# Redesigning a minibinder for a Campylobacter autotransporter

The target is an autotransporter outer membrane beta-barrel domain-containing protein from *Campylobacter hyointestinalis*.

Target sequence: MQNKSFKVIGNVGGGIKRFSLFSLVLCSALYSAEFTYNGTNGNGYLKQQQSGFDFILSDNITNGNKLTFNYNPNDSGVINPKQAFVVDVKTDKDVHNNTFTIINGKVAEYVYTASSERGKAYNNKLIINGGKLYDAMAGFSNYSDAHDNYVLVTGGIIEDTVFGANISGVD

Starting binder: MSEYLKNLKEMLDEFEEVAKEKGFDEALAANKGLSINLRVKVKGVVIISADVSRSKKEITLSIEDLDTGDEVIAELDMSD

The two are predicted to dock like this:
Amino acid sequence: MQNKSFKVIGNVGGGIKRFSLFSLVLCSALYSAEFTYNGTNGNGYLKQQQSGFDFILSDNITNGNKLTFNYNPNDSGVINPKQAFVVDVKTDKDVHNNTFTIINGKVAEYVYTASSERGKAYNNKLIINGGKLYDAMAGFSNYSDAHDNYVLVTGGIIEDTVFGANISGVD
Amino acid sequence: MSEYLKNLKEMLDEFEEVAKEKGFDEALAANKGLSINLRVKVKGVVIISADVSRSKKEITLSIEDLDTGDEVIAELDMSD
């Protein structure tokens, strides 16, 4: 129950710095986001783009995150994101052991469970029980590997593709 | 289940053609991955998996039909 609680050790002294670093590492390793999006409770996870919104649950905690979409995309007042991520990091950190469950909802373009710019993406799961999606990936890495990522489809509409991908940039 | 296998093999063959012309990394960038046509699975429950190793230039695609227990796997190995 309390393993999702956030522990903040913001004030430190000399000896406390060693404990604060240890506690901060433990809090980072034990603290992950878990959230259910109901179509109206985006709470700052919705990021305004030039066109539409991206839903991003985490841009810094790389593992153990769980996101659930459960809403009727045709209800008035809901926001259907253009893209949705459980994890989207723009660094070299690996992204792994994250889960996206879509019971119902709509994402217009891309669904990712986990995406990393230069780290590996592995052991990420996308569970599609319903909804209307276009493209969907459990794990993505722009410059590294994606492996052991899984998409389970039990229902819903996927209009284009499901794939884990490795996209090469020219450095 | 043979329809799934045909689809996976056709997708990998198309990717391989682009990769032979432009290189593995450029083919990945052009596609943002490989597509799997899900129209057939609308009638069932499936698990879809893709493993992509840029360093080994290998792709493994699989579809498992949970209603029948059948699994199809298609692989592409462009390692030297």
């Amino acid at each position: 129950m309390q393993n999702k609680s956030f522990k903040v050790i913001g004030n430190v002294g000399g000896g406390i710095k060693r404990f604060s670093l240890f506690s901060l590492v433990l809090c980072s390793a034990l603290y992950s986001a878990e959230f259910t999006y109901n179509g109206t409770n985006g709470n700052g996870y919705l990021k305004q783009q030039q066109s539409g919104f991206d839903f991003i649950l985490s841009d810094n905690i790389t593992n153990g995150n769980k996101l659930t979409f459960n809403y009727n995309p045709n209800d008035s007042g809901v926001i259907n994101p253009k893209q949705a991520f459980v994890v989207d990091v723009k660094t070299d950190k690996d992204v792994h052991n994250n889960t996206f469950t879509i019971i119902n909802g709509k994402v217009a373009e891309y669904v990712y469970t986990a995406s990393s710019e230069r780290g590996k993406a592995y052991n990420n799961k996308l569970i599609i029980n319903g909804g209307k999606l276009y493209d969907a990936m459990a794990g993505f890495s722009n410059y590294s590997d994606a492996h052991d990522n899984y998409v389970l489809v039990t229902g819903g509409i996927i209009e284009d593709t499901v794939f884990g991908a490795n996209i090469s940039g020219v450095d | 289940m043979s329809e799934y296998l045909k689809n996976l093999k056709e997708m990998l063959d198309e990717f391989e053609e682009v990769a032979k012309e432009k290189g593995f990394d450029e083919a990945l960038a052009a596609n943002k991955g490989l597509s799997i046509n899900l129209r057939v699975k609308v009638k069932g429950v499936v698990i879809i998996s893709a493993d992509v190793s840029r360093s080994k230039k290998e792709i493994t695609l699989s579809i498992e039909d949970l209603d029948t227990g059948d699994e199809v796997i298609a692989e592409l190995d462009m390692s030297d």

Nothing here is measured: all structures and binding outcomes are computed predictions.

## G44Y and I48Y

Binder Gly44 grazes target Val153, while the binder's strand residue Ile48 pairs backbones with target Val151 and rests on Val162. How do two tyrosines affect affinity?

Predicted affinity decreases, so the starting design remains the incumbent, our best so far. The variant cannot be placed reliably; either ring may be too bulky.

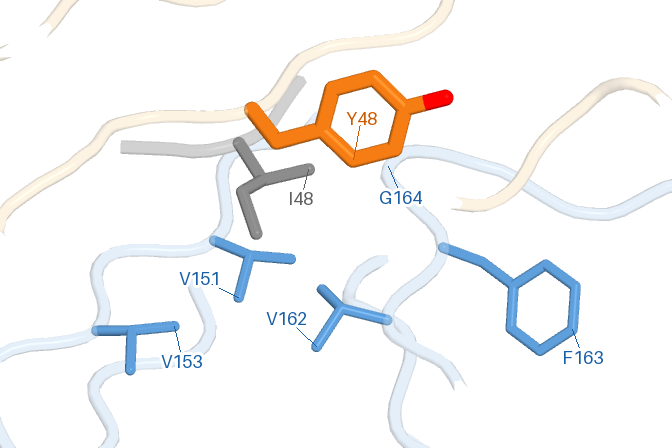
I48Y (old side chain gray, new orange) near target Val151, Val153 and Val162 (blue). In every panel, a dashed line is a polar contact in that particular model; the description keeps to bonds found in a majority of the models.

## A29F and G44M

Ala29, in the binder's second helix, brushes target Ser168, and Gly44 skims target Val153. What comes of enlarging both?

A reduction in predicted binding, and the incumbent stays. Docking is again uncertain. Both trials replace Gly44, hinting that its loop needs glycine's flexibility, though neither isolates it.

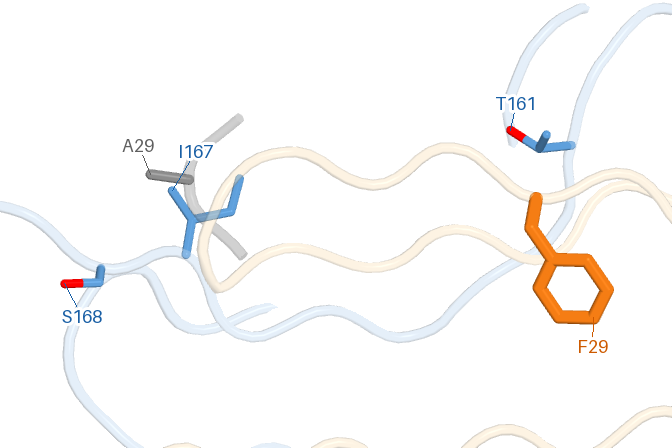
A29F overlaid on the earlier pose, with target Thr161, Ile167 and Ser168.

## A29M and L34F

Binder Ala29 and Leu34 lightly touch target Ser168 and Phe163, respectively. What is the verdict on methionine and phenylalanine?

Detrimental, the model predicts, and both are dropped. No dependable complex emerges, perhaps because these peripheral positions have little room.

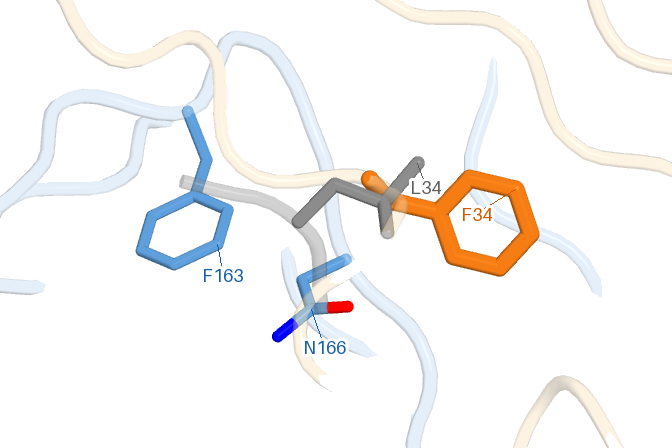
L34F beside target Phe163 and Asn166.

## I36V and I47K

Binder loop residue Ile36 grazes target Thr161 and Val162; strand residue Ile47 skims target Tyr150 through Leu152. What consequence do valine and lysine have?

Predicted binding becomes much stronger, making this the incumbent. Val36 forms a backbone hydrogen bond with target Val162, and Lys47 lies against target Tyr150. The smaller valine may let the backbones approach, while lysine's long hydrocarbon stem suits an aromatic face. Either could drive the gain.

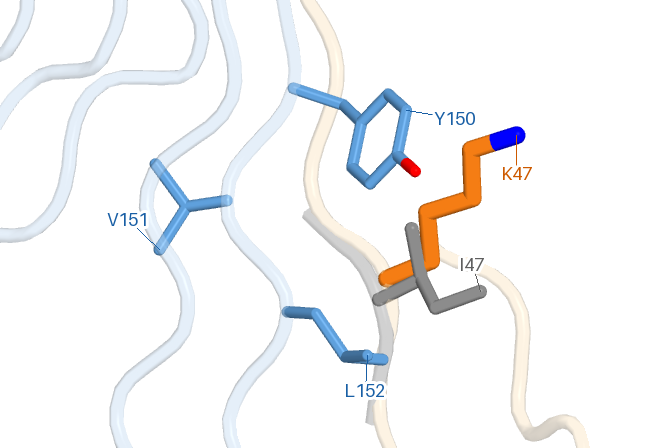
I47K alongside target Tyr150, Val151 and Leu152.

## K47R and V52T

Binder Lys47 leans on target Tyr150; Val52 pairs backbones with target Ala146 and contacts Ile167. Would arginine and threonine bind more weakly or more strongly?

More weakly, by prediction, so the incumbent holds. Arg47 retains the tyrosine contact and Thr52 the backbone bond, but packing against target Ile167 disappears. Threonine's hydroxyl probably suits that hydrophobic neighbor poorly.

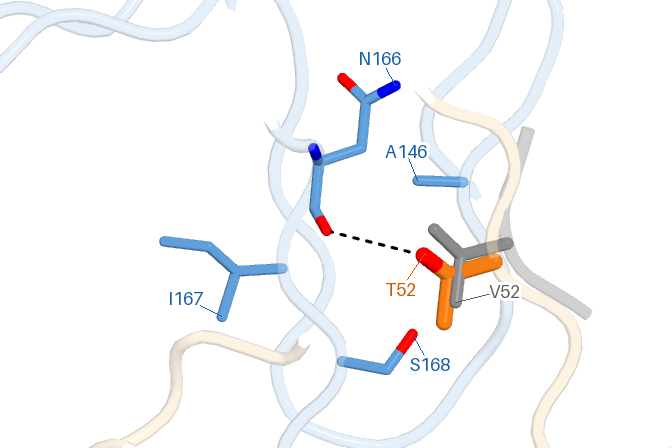
V52T among target Ala146, Asn166, Ile167 and Ser168.

## L28K and N37L

Binder helix residue Leu28 sits against target Ile167, and loop residue Asn37 just reaches target Asp160. Is binding impaired by lysine and leucine here?

Yes, modelled binding is impaired, and the pair is discarded. Lys28 has no lasting contact, Leu37 meets target Thr161, and the binder shifts: Arg54 gains target Ser144 while Ser35 leaves target Phe163. Putting a charge beside hydrophobic isoleucine may contribute.

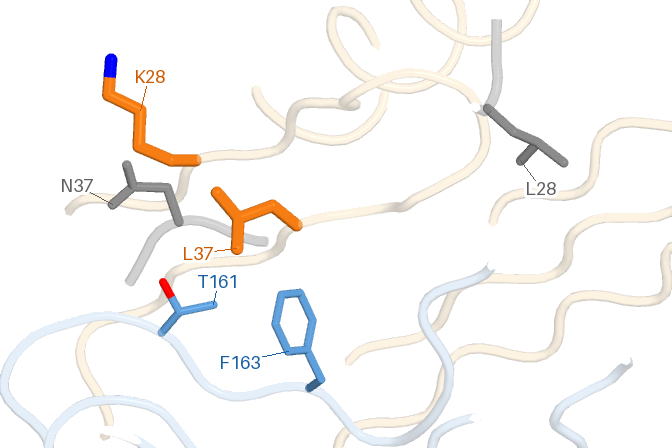
N37L and L28K with target Thr161 and Phe163, the old binder overlaid on the new pose.

## D25N and S35G

Binder helix residue Asp25 brushes target Gly169 and Val170; Ser35 rests on target Thr161 and Phe163. How do asparagine and glycine affect affinity?

Computed affinity increases, and both are kept. Asn25 remains peripheral, Gly35 only skims the surface, and binder Leu28 loses target Ile167. These contacts do not explain the gain.

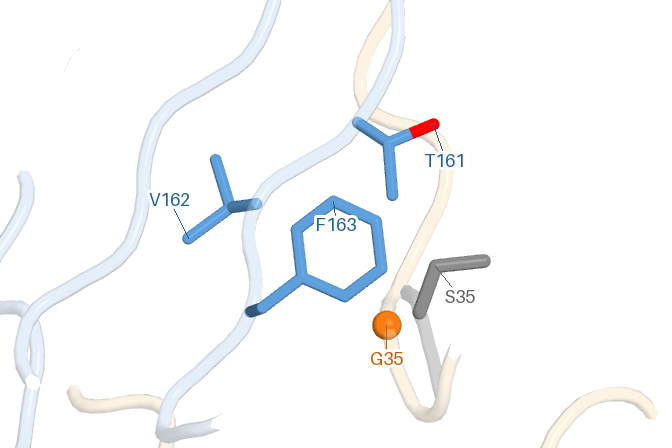
S35G next to target Thr161, Val162 and Phe163.

## D51K and R54L

Binder Asp51 contacts target His147 and bonds to the backbone of target Asp148, despite their like charges. Binder Arg54 hydrogen-bonds along target Asn142 through Asp145 and to Gly169. What comes of lysine and leucine instead?

A large predicted reduction, leaving the incumbent in place. The variant finds no reliable position. Leucine cannot reproduce arginine's side-chain hydrogen bonds, which may outweigh any relief of repulsion at position 51.

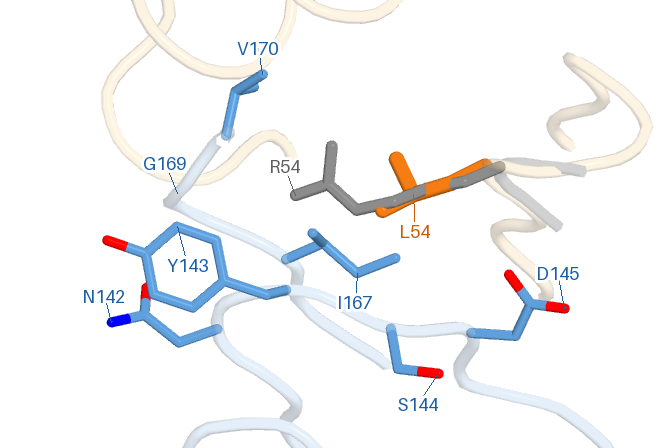
R54L with target Asn142 through Asp145 and Gly169.

## V45K and V46L

Binder Val45 touches target Thr154, and Val46, on the strand, pairs backbones with target Val153. The verdict on lysine and leucine?

Beneficial in the model, giving a new incumbent. Both contacts persist, and binder Lys47 now also reaches target Leu152. Leucine may fill space better, while lysine may suit the polar threonine's surroundings.

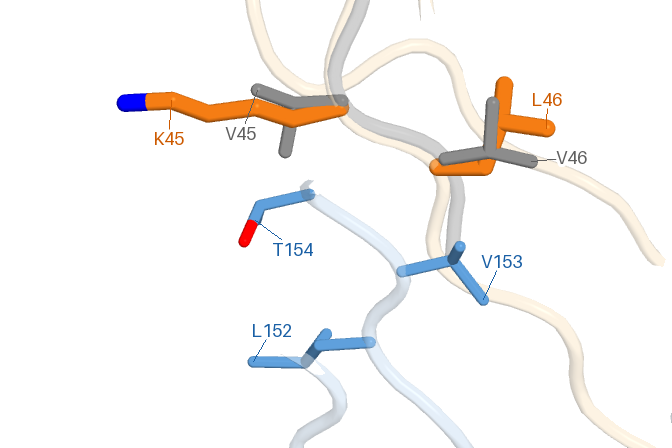
V46L and V45K against target Leu152, Val153 and Thr154.

## N25A and I48R

Binder Asn25 grazes target Gly169 and Val170, while Ile48 bonds to target Val151 and nestles against Val162. What follows from alanine and arginine?

Predicted binding becomes far weaker, and neither is kept. The binding arrangement is unresolved. As with tyrosine earlier, a large side chain with a polar tip may fit badly among the target's valines.

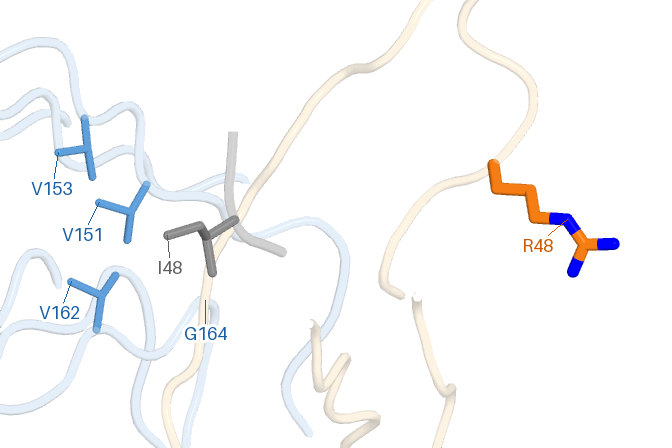
I48R overlaid on the earlier pose, near target Val151, Val153 and Val162.

## V42P and R54E

Binder loop residue Val42 skims target Val153 and Gly156; Arg54 bonds to the backbones of target Asn142, Tyr143 and Gly169. Would proline and glutamate make binding weaker or stronger?

Far weaker, the model expects, so the incumbent stands. No trustworthy placement emerges. Glutamate, like leucine, cannot donate side-chain hydrogen bonds to backbone carbonyls, a plausible cause, although proline could also distort its loop.

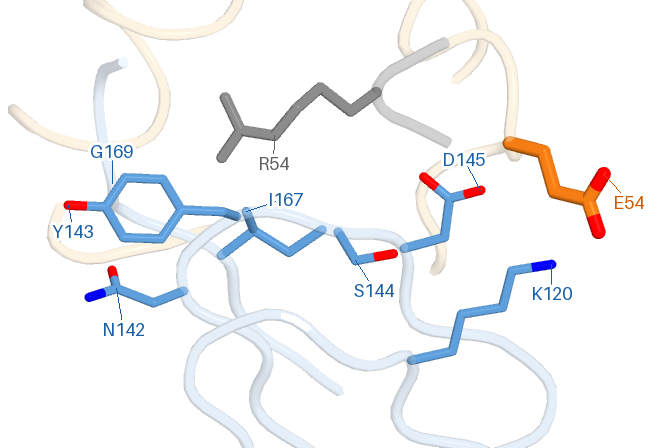
R54E overlaid on the earlier pose, with target Asn142 through Asp145 and Gly169.

## V42L and S49F

Binder Val42 makes glancing contact around target Val153, as strand residue Ser49 does around target Tyr150. Is binding impaired by leucine and phenylalanine?

No, predicted binding is roughly preserved, and the incumbent is retained. Leu42 settles against target Val153, and Phe49 against target Asp148 and Tyr150. Extra contact does not guarantee a gain.

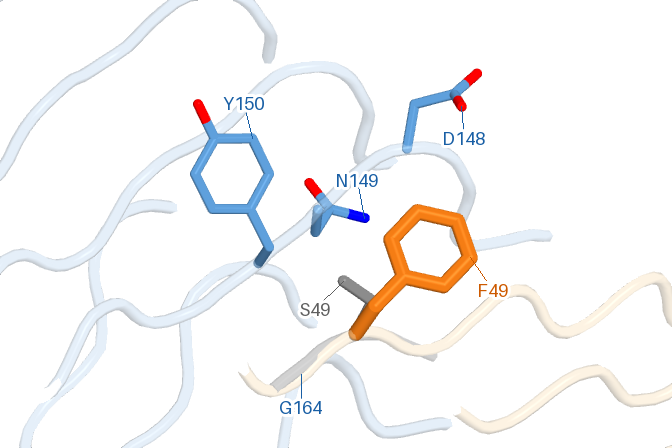
S49F beside target Asp148, Asn149 and Tyr150.

## V42K and L46D

Binder Val42 brushes target Val153, whose backbone pairs with binder Leu46. How do lysine and aspartate affect affinity?

Predicted affinity decreases sharply, and both are discarded. The model cannot settle on a complex. Charges beside this hydrophobic patch are probably costly, and aspartate is also a poor strand former.

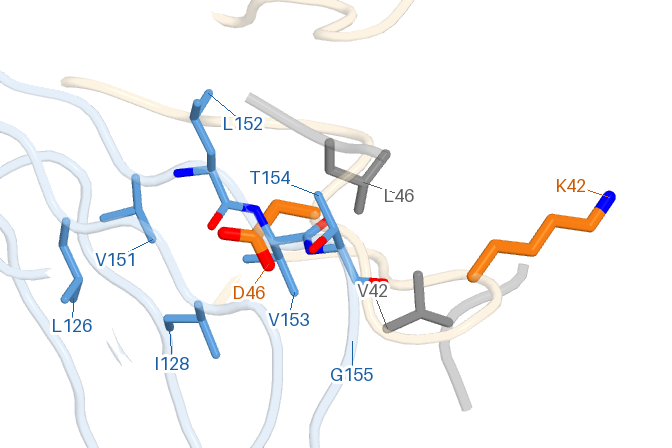
V42K and L46D overlaid on the earlier pose, near target Val151 through Gly155.

## N31Q and V40P

In the binder's loops, Asn31 has no persistent target contact and Val40 only grazes target Ile158. What comes of glutamine and proline?

A predicted improvement, and the variant becomes the incumbent. Neither new residue holds on to the target, so direct contacts offer no explanation. Proline might stiffen the loop in a useful shape.

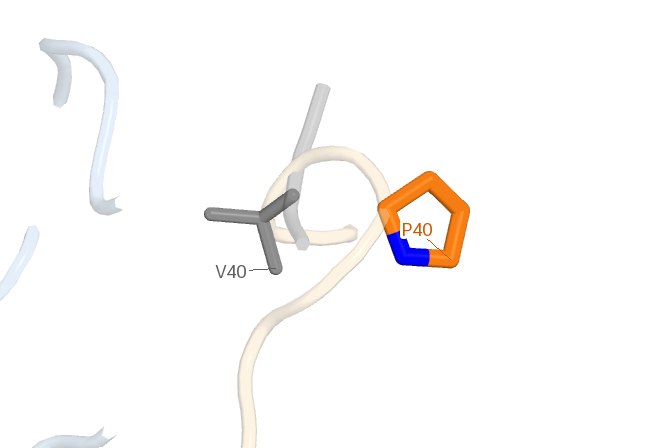
V40P, with the old binder overlaid on the new pose and no target residue close enough to draw.

## L34E and S55N

Binder Leu34 lightly meets target Phe163, Ala165 and Asn166; loop residue Ser55 brushes target Asp145. The verdict on glutamate and asparagine?

Strongly detrimental, by prediction, so the incumbent remains. Docking becomes unreliable. Together with the phenylalanine trial, this hints that position 34 prefers an aliphatic side chain, though both trials carry a second substitution.

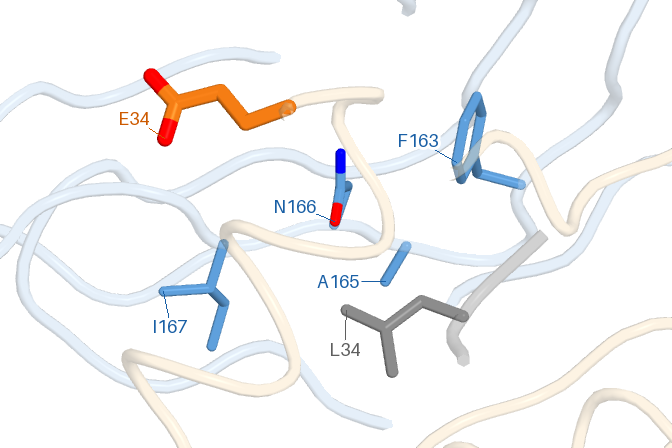
L34E overlaid on the earlier pose, with target Phe163, Ala165 and Asn166.

## Q31S and K47M

Binder Gln31 lacks a steady partner, while Lys47 spans target Tyr150 and Leu152. What consequence do serine and methionine have?

Modelled binding becomes weaker, and neither is adopted. Met47 keeps only the tyrosine contact. Binder Asn37 also loses its bond to target Asp160, and Leu38 its contact with target Ile158. With the arginine variant also worse, lysine's particular shape and charge may matter.

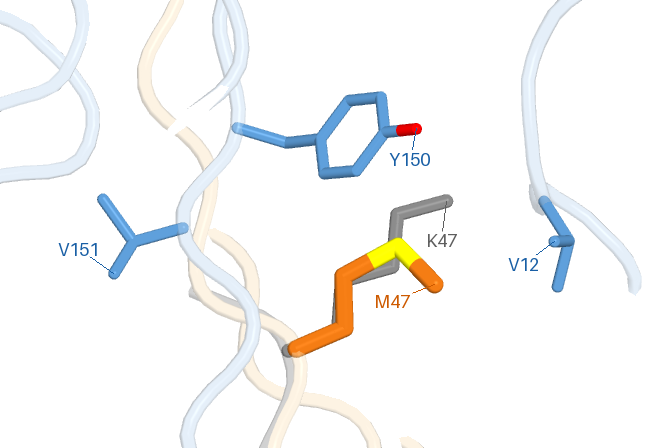
K47M near target Val12, Tyr150 and Val151, the old binder overlaid on the new pose.

## R39G and V52I

Binder loop residue Arg39 leans on target Glu159; Val52 bonds to target Ala146 and touches Ile167. Would glycine and isoleucine make binding weaker or stronger?

Stronger, the model predicts, and both are kept. Ile52 preserves valine's contacts, while Gly39 lets go of the target. Binder Asn37 now bonds to the backbone of target Asp160, and Leu38 trades target Ile158 and Asp160 for Val153. A freer loop or a larger hydrophobic group at 52 could be responsible.

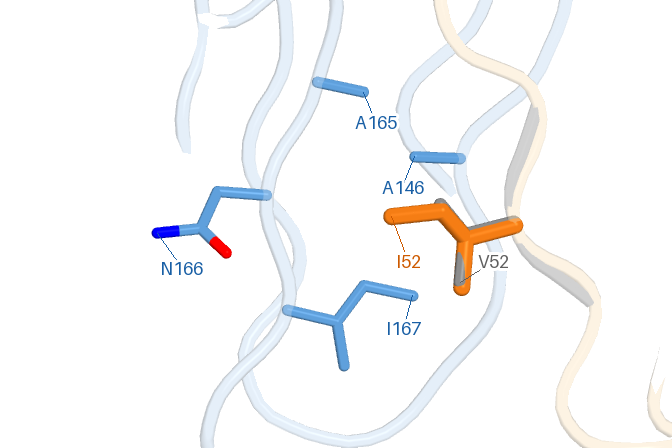
V52I among target Ala146, Ala165, Asn166 and Ile167.

## The resulting design

The best design carries D25N, N31Q, S35G, I36V, R39G, V40P, V45K, V46L, I47K and V52I. It is predicted to bind far better than the start, with a confidently modelled interface.

Final binder: MSEYLKNLKEMLDEFEEVAKEKGFNEALAAQKGLGVNLGPKVKGKLKISADISRSKKEITLSIEDLDTGDEVIAELDMSD

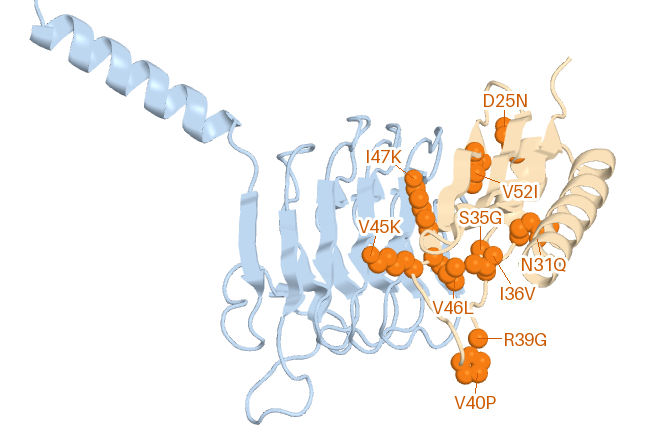
The final complex, with the target pale blue, the binder pale orange and substituted side chains as orange spheres.

## What this target wants

The predictions favor backbone pairing supported by aliphatic side chains. Binder Leu46, Ile48 and Ile52 hydrogen-bond to target Val153, Val151 and Ala146, respectively, while binder Val36 and Leu38 engage target Val162. They also favor lysine at binder position 47, against target Tyr150, and arginine at 54, donating hydrogen bonds to the target's loops. Glycine at binder positions 35 and 39 and proline at 40 accompany gains despite little contact.

The predictions argue against charged or polar side chains at binder positions 46, 48 and 52, and against replacing its Arg54, Gly44 or Leu34. Because substitutions come in pairs, each single-position preference remains an inference.